An arginine near the C-terminus of the target, the high frequency lysogenization protein from Ruminobacter, stood out at this site, meeting both acidic side chains and backbone of a 75-residue minibinder. Around it lay helices bearing basic and hydrophobic residues, and farther off an exposed strand. All structures and effects described here came from computation, not from experiment.

Target sequence: MANDITAQTQAFAAICQASALIQELANCGTWDEDAAAILIKSLAVDSTDNLEELYPPQYLKKGYFSLVQCFGGNSGEQRYLQLAKYVILFIRLERKVTQSVTAAERLNRRLVDNTEQARARHLSVLDPGLIENLSNIYKSEISDTGLLKFNIYGRKSMLQQLHIQHKIRALILAAIKAVIHWRSAGGRRRSFIFRRARLVECANTRLKQI

Starting binder sequence: MSDEKLLAVLFVPPDEEDDKVHQINVKVKNKEEEQALIELVADAAEKYDMEAMILQVKEPVEDEDGKQYPLLVGA

In silico complex, binder last:
């Protein structure tokens, strides 16, 4: 039974990073490309026994920082409250997606195939065409099936741009994967509730080491 | 002893198709009350099949999201 607080905190930081990048896109029209790339690369991984390889800590600073701000007593700011709301919804969405083994396996195969296409064609995982493919996978597997009406808030001038929408949808897929890894590390419903202070302590320790 | 905290409890009931996240704010006087709230929320989340989360906030935070218009609907 995997119940590693360090691994749980790392996967949870990846969930927080996806939320933070969505907010950055929605409000600023840009994203930290290194922080985004490690999340998009993770879509090709169904399971791992080494989260350090999947989510290299040096590219997870935004996630650890957001976790600490959100859960460490600074969540009175609207942006961190909204970050937390996206995180809880990612957890619910992952559960809805994985209710059907067949649907979850189909989704995973499409994600892996898209990421392997980047490698085979020597393209960045952030290639606009590949990100648009991920957006289409999200729409067909999640939006069009009515699993959860996941809404994004931000600036109209940013959210009306198609390339911003594609990146946001890709990040929601990456958040679902991060939730799967979080559960595999022993993350459970009670983890957020009982281990809030422990997760914050662990994240702060990791931030000082990075 | 008077180490008061204001906590926001976020939760999502089962079978919710909308992305509405519910929130209640709870003032706790000390660590013993905080732990009691944690256990209550954890037990309720399991019993009623909810996702739940507890945040510390500095001031009461009203749910202003219900008054904002989402700009990427059903992402």
């Amino acid at each position: 039974m995997a119940n590693d607080i360090t691994a749980q905190t790392q996967a949870f930081a990846a969930i927080c990073q996806a939320s933070a990048l969505i907010q950055e896109l929605a409000n600023c029209g840009t994203w930290d490309e290194d922080a985004a790339a490690i999340l998009i690369k993770s879509l090709a991984v169904d399971s791992t026994d080494n989260l350090e390889e999947l989510y290299p800590p040096q590219y997870l600073k935004k996630g650890y920082f957001s976790l600490v701000q959100c859960f460490g007593g600074n969540s009175g700011e609207q942006r961190y409250l909204q970050l937390a709301k996206y995180v809880i919804l990612f957890i619910r969405l992952e559960r809805k997606v994985t209710q059907s083994v067949t649907a979850a396996e189909r989704l995973n195969r499409r994600l892996v195939d898209n990421t392997e296409q980047a490698r085979a064609r020597h393209l960045s995982v952030l290639d606009p065409g590949l990100i648009e493919n991920l957006s289409n996978i999200y729409k067909s597997e999640i939006s069009d099936t009515g699993l959860l009406k996941f809404n994004i808030y931000g600036r109209k001038s940013m959210l009306q741009q198609l390339h911003i929408q594609h990146k946001i949808r890709a990040l929601i897929l990456a958040a679902i994967k991060a939730v799967i890894h979080w559960r595999s590390a022993g993350g459970r419903r009670r983890s957020f509730i009982f281990r809030r202070a422990r997760l914050v302590e662990c994240a702060n320790t990791r931030l000082k080491q990075i | 002893m008077s180490d008061e905290k204001l906590l926001a409890v976020l939760f999502v009931p089962p079978d919710e198709e909308d992305d509405k996240v519910h929130q209640i704010n709870v003032k706790v006087k000390n660590k013993e009350e905080e732990q009691a709230l944690i256990e209550l929320v954890a037990d309720a989340a399991e019993k009623y099949d909810m996702e739940a989360m507890i945040l510390q906030v500095k001031e009461p935070v009203e749910d202003e999201d219900g008054k904002q218009y989402p700009l990427l609907v059903g992402a």

Each variant was compared with its parent, the best design up to that point.

The first variant changed binder Glu51 to Arg and Val73 to Ala, and its predicted affinity was far lower. From a loop, Glu51 had formed salt bridges with target Arg92, Arg95 and Arg189, the prominent arginine. Arg51 lost these and put positive charge beside Arg95 and Arg189. Position 73, in the fourth strand, made little contact either way. Repulsion was the likely cause, although the mutations were not separated.

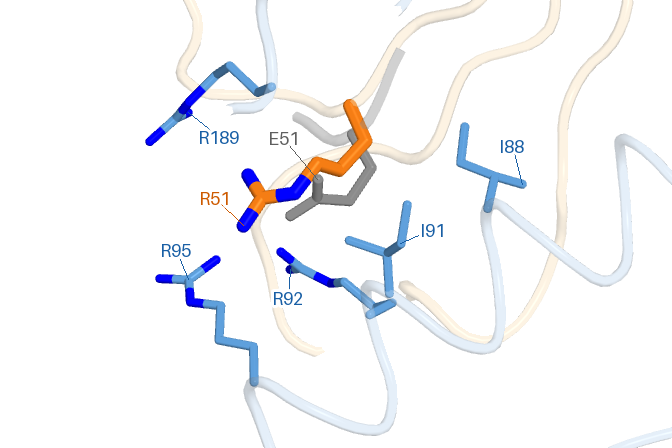
Binder Glu51 to Arg, with the old side chain in gray, the new one in orange, and target residues including Arg92, Arg95 and Arg189 in blue. The close-ups each come from a single predicted structure, whose polar contacts are dashed; the discussion ignores those that don't recur across predictions.

Ile38 to Lys with Leu71 to Phe gave higher predicted affinity, and both were carried forward. In the binder's helix, Lys38 still lay against target Ile193 and Phe194, though near the like charge of Arg196. In the fourth strand, Phe71 kept the backbone pairing with target Ile152 and the contact with Leu159, while trading Arg155 and Lys156 for packing against Ile152, Gln165 and Ile168. The ring may have filled this largely hydrophobic patch better, but neither mutation could be credited alone.

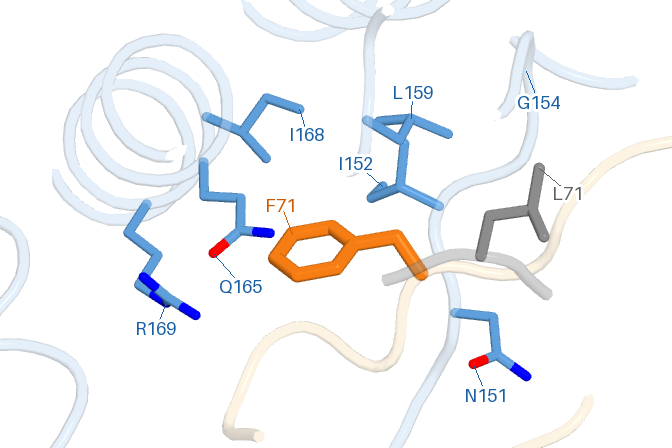
Binder Leu71 to Phe beside target Ile152, Leu159, Gln165 and Ile168.

Gln68 to Asn left predicted affinity about the same. This binder loop residue gave up a hydrogen bond to target Gln82 and packing against Tyr153 and Gly154, while both it and binder Lys67 gained backbone hydrogen bonds with Gly154. The exchange appeared even, and the parent stayed.

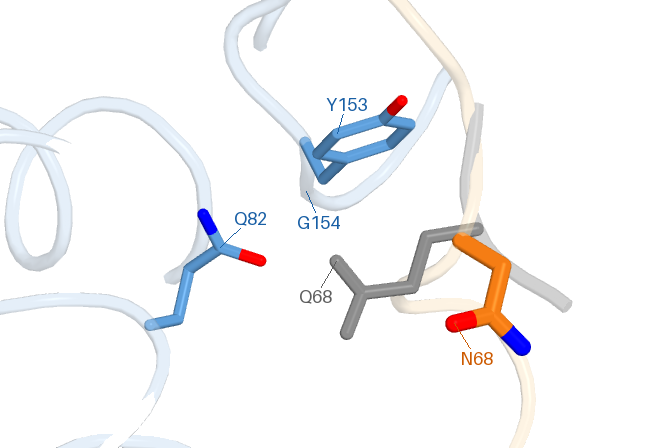
Binder Gln68 to Asn near target Gln82, Tyr153 and Gly154.

Predicted affinity was higher with Asp18 to Pro, which joined the parent. The loop aspartate had only grazed target Lys149, whereas proline rested against it, and the adjacent binder Glu17 gained packing and a salt bridge with the same lysine. Proline restricts the backbone and may have held the loop in a shape that suited these contacts.

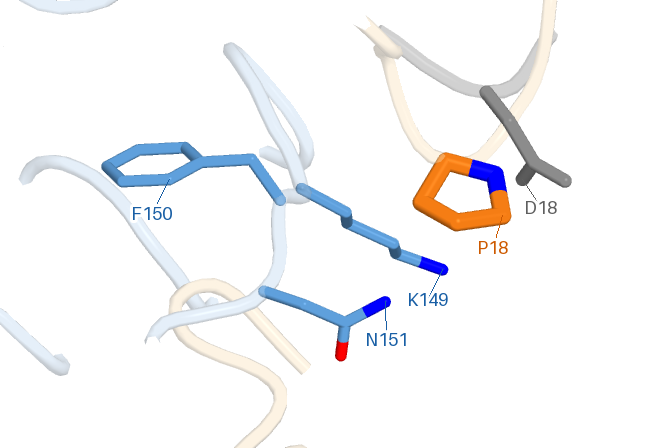
Binder Asp18 to Pro with target Lys149, Phe150 and Asn151.

Combining Met50 to Leu and Asp65 to Glu, both in loops, made no appreciable difference to predicted affinity. Position 50 bonded to target Arg189 through its backbone, which leucine did equally. Glu65 stayed against target Tyr153 but lost the aspartate's hydrogen bonds to Gln78 and Gln82 and its salt bridge with Lys85, suggesting that these polar links added little.

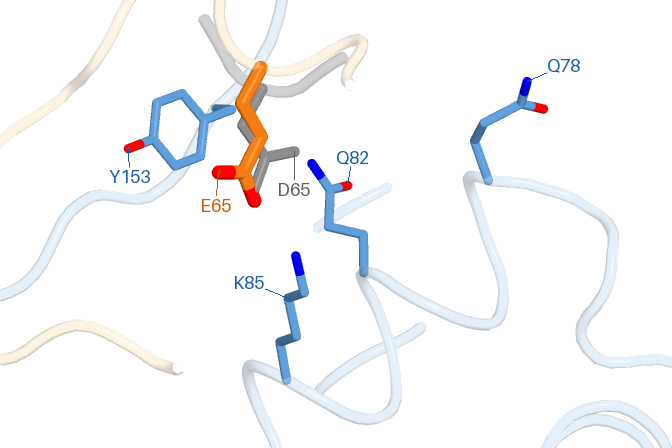
Binder Asp65 to Glu among target Gln78, Gln82, Lys85 and Tyr153.

Pro13 to Tyr lowered predicted affinity. The proline had only brushed target Arg92, and tyrosine found no lasting partner. Nearby, binder Val12 lost target Leu89 and binder Glu17 lost its hold on target Lys149, so the proline probably mattered for the shape of this loop more than for any contact of its own.

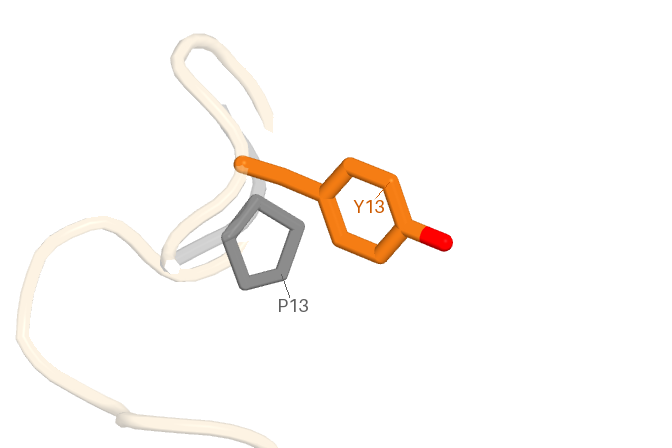
Binder Pro13 to Tyr, with no target residue close enough to be drawn.

The variant carrying Gln56 to Thr and Glu62 to Thr had lower predicted affinity. In the third strand, position 56 exchanged packing against target Gly73 for a backbone hydrogen bond to Ser75, while loop position 62 lost a faint contact with target Gln78. Other binder loop residues let go of target Gln78 and Gln82. These shifts did not clearly explain the drop or single out either mutation.

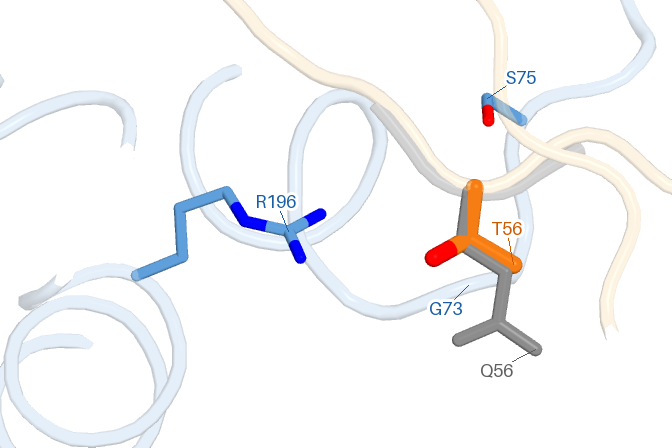
Binder Gln56 to Thr near target Gly73, Ser75 and Arg196.

With Val21 to Tyr, predicted affinity was far lower. The loop valine had nestled against Lys85, Ile88 and Leu89 on a target helix, but tyrosine reached only Lys85. Binder Val12 and Glu17 again lost target Leu89 and Lys149, respectively. The ring was probably too bulky for this spot and displaced the surrounding loop.

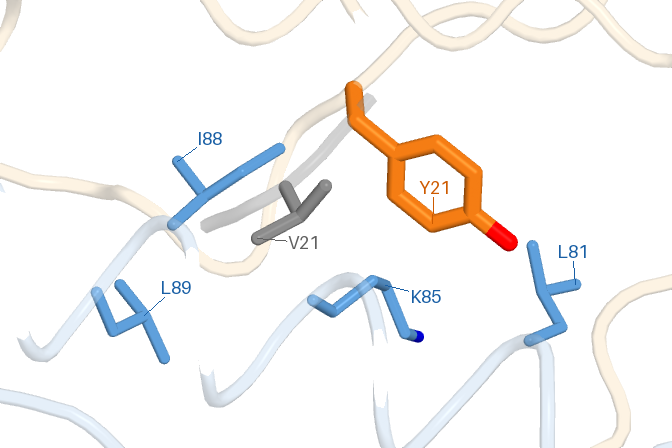
Binder Val21 to Tyr beside target Leu81, Lys85, Ile88 and Leu89.

Mutating binder Phe71 to Ser produced a large fall in predicted affinity. Serine kept contact with target Leu159 but lost the packing against Ile152, Gln165 and Ile168. The backbone pairing with Ile152 passed to binder Leu72, and binder Tyr69 lost its pairing with target Gly154. A large hydrophobic side chain here seemed both to cover the patch and to keep the strands aligned.

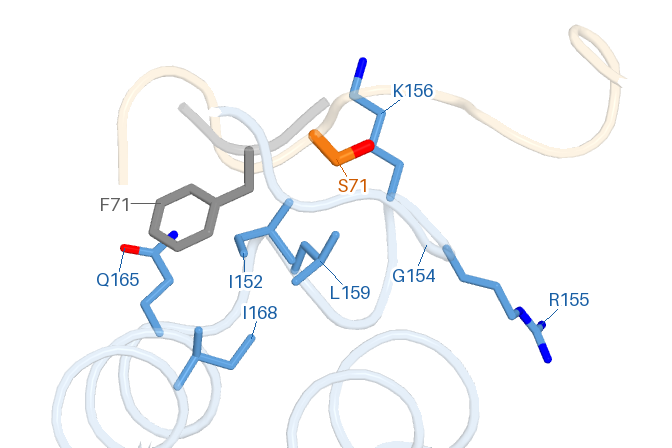
Binder Phe71 to Ser with target Ile152, Gly154, Leu159, Gln165 and Ile168.

Val21 to Ile together with Leu72 to Lys gave lower predicted affinity. Ile21 retained target Lys85 and Leu89 but, like tyrosine, lost Ile88. In the fourth strand, Leu72 had leaned on target Lys149 and Phe150, whereas Lys72 scarcely reached the target. Either loss of hydrophobic packing could have been responsible.

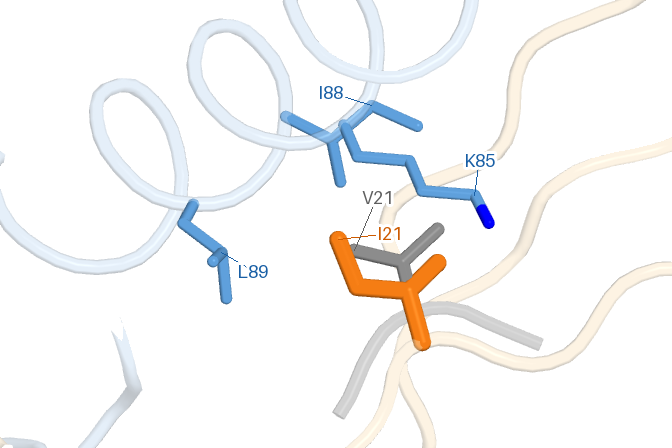
Binder Val21 to Ile beside target Lys85, Ile88 and Leu89.

Predicted affinity was essentially unchanged by Val61 to Ala. The loop valine had touched target Gly76, Gln78 and Leu81, and alanine kept only a glancing contact with Leu81. That packing was evidently dispensable.

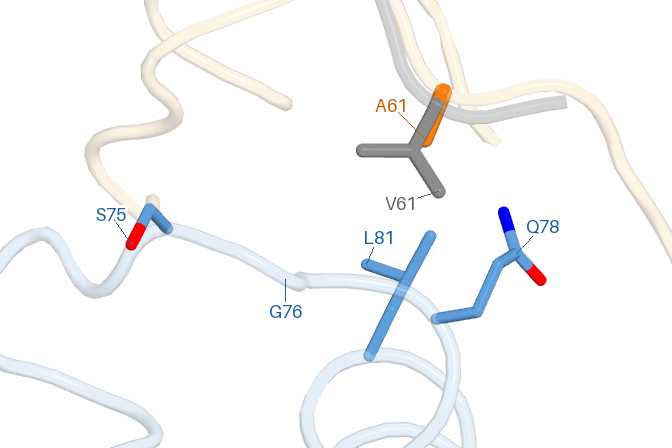
Binder Val61 to Ala near target Gly76, Gln78 and Leu81.

Gln68 to Gly roughly matched the parent in predicted affinity. Removing the side chain erased its hydrogen bond to target Gln82 and most of its contact with Tyr153 and Gly154, and binder Asp65 lost its links to target Gln82 and Lys85. As with asparagine, the result implied that little depended on this glutamine.

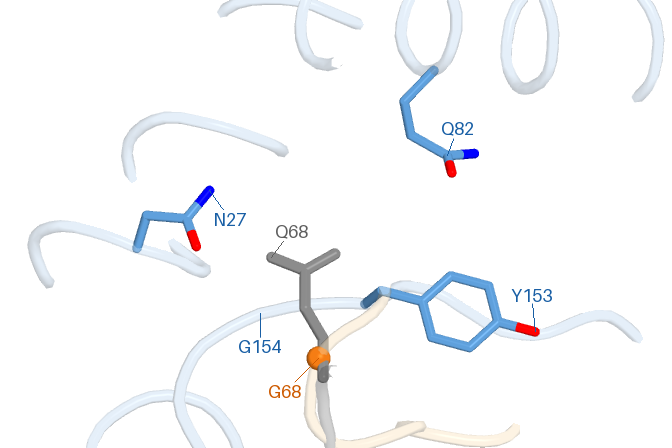
Binder Gln68 to Gly among target Asn27, Gln82, Tyr153 and Gly154.

Ala8 to Leu raised predicted affinity and was kept. In the first strand, alanine had made no stable contact, but the longer leucine reached target Leu81. Binder Leu10 also gained packing against target Ile88, binder Gln23 a hydrogen bond to target Lys85, and binder Glu51 a salt bridge with target Arg189. Although binder Gln23 and Val61 left Leu81, the hydrophobic face of that target helix was probably better covered.

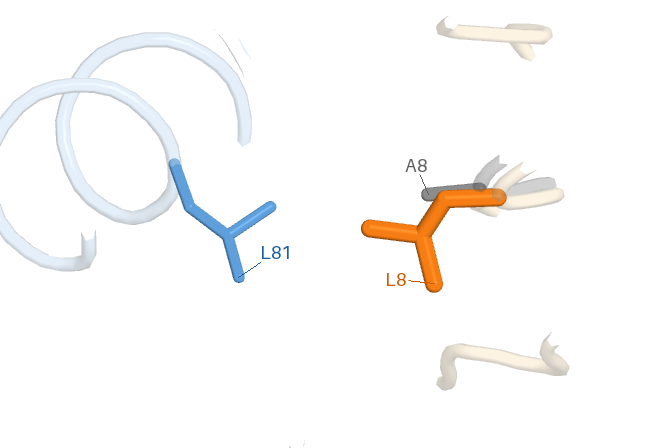
Binder Ala8 to Leu with target Leu81.

For Glu51 to Gln paired with Pro70 to Val, predicted affinity was lower. Gln51 still lay against target Ile91 and Arg92, but a hydrogen bond to Arg92 replaced the salt bridges with Arg92, Arg95 and Arg189. Val70, in the fourth strand, met target Asn151 and Tyr153 as proline had. Lost charge was the likelier cause, consistent with the larger drop when the charge was reversed, though position 51 was never mutated alone.

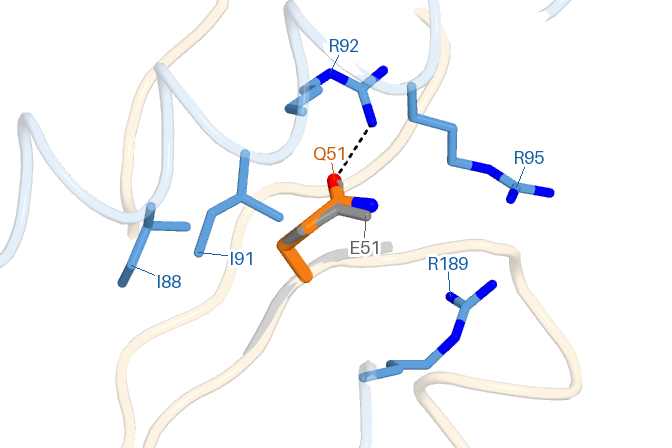
Binder Glu51 to Gln beside target Ile91, Arg92, Arg95 and Arg189.

Ala42 to Ser had no clear effect on predicted affinity, and the parent was retained. This helix position kept its contact with target Phe194 and lost that with Arg190. Serine was presumably small enough to be tolerated.

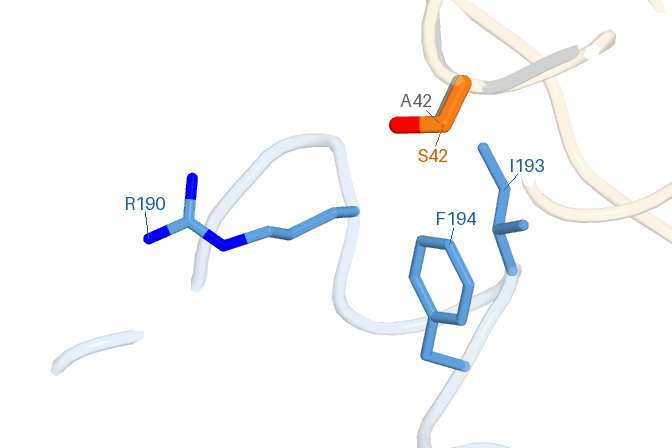
Binder Ala42 to Ser near target Arg190, Ile193 and Phe194.

The best design overall carried Ala8 to Leu, Asp18 to Pro, Ile38 to Lys and Leu71 to Phe. Its predicted affinity was far higher than that of the start, and its interface was modelled with confidence.

Final binder sequence: MSDEKLLLVLFVPPDEEPDKVHQINVKVKNKEEEQALKELVADAAEKYDMEAMILQVKEPVEDEDGKQYPFLVGA

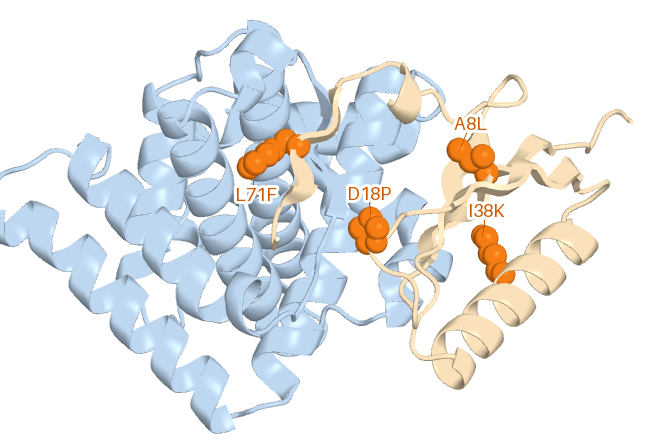
The final complex, with the target in pale blue, the binder in pale orange and the side chains that differ from the start as orange spheres.

The predictions favored an acidic residue at binder position 51, facing target Arg92, Arg95 and Arg189. They also favored a binder strand paired with target Phe150 to Gly154, with a large hydrophobic side chain such as phenylalanine at binder position 71 and perhaps leucine at 72. Target Leu81, Ile88 and Leu89 were best covered by aliphatic residues, notably binder Leu8 and a compact Val21, while prolines at binder positions 13 and 18 suited the loop beside target Lys149. Binder positions 42, 50, 61, 65 and 68 tolerated the mutations tried. The predictions argued against tyrosine at 13 or 21 and serine at 71 and, less certainly because the mutations were paired, against a neutral or positive residue at 51, lysine at 72, and threonines at 56 and 62.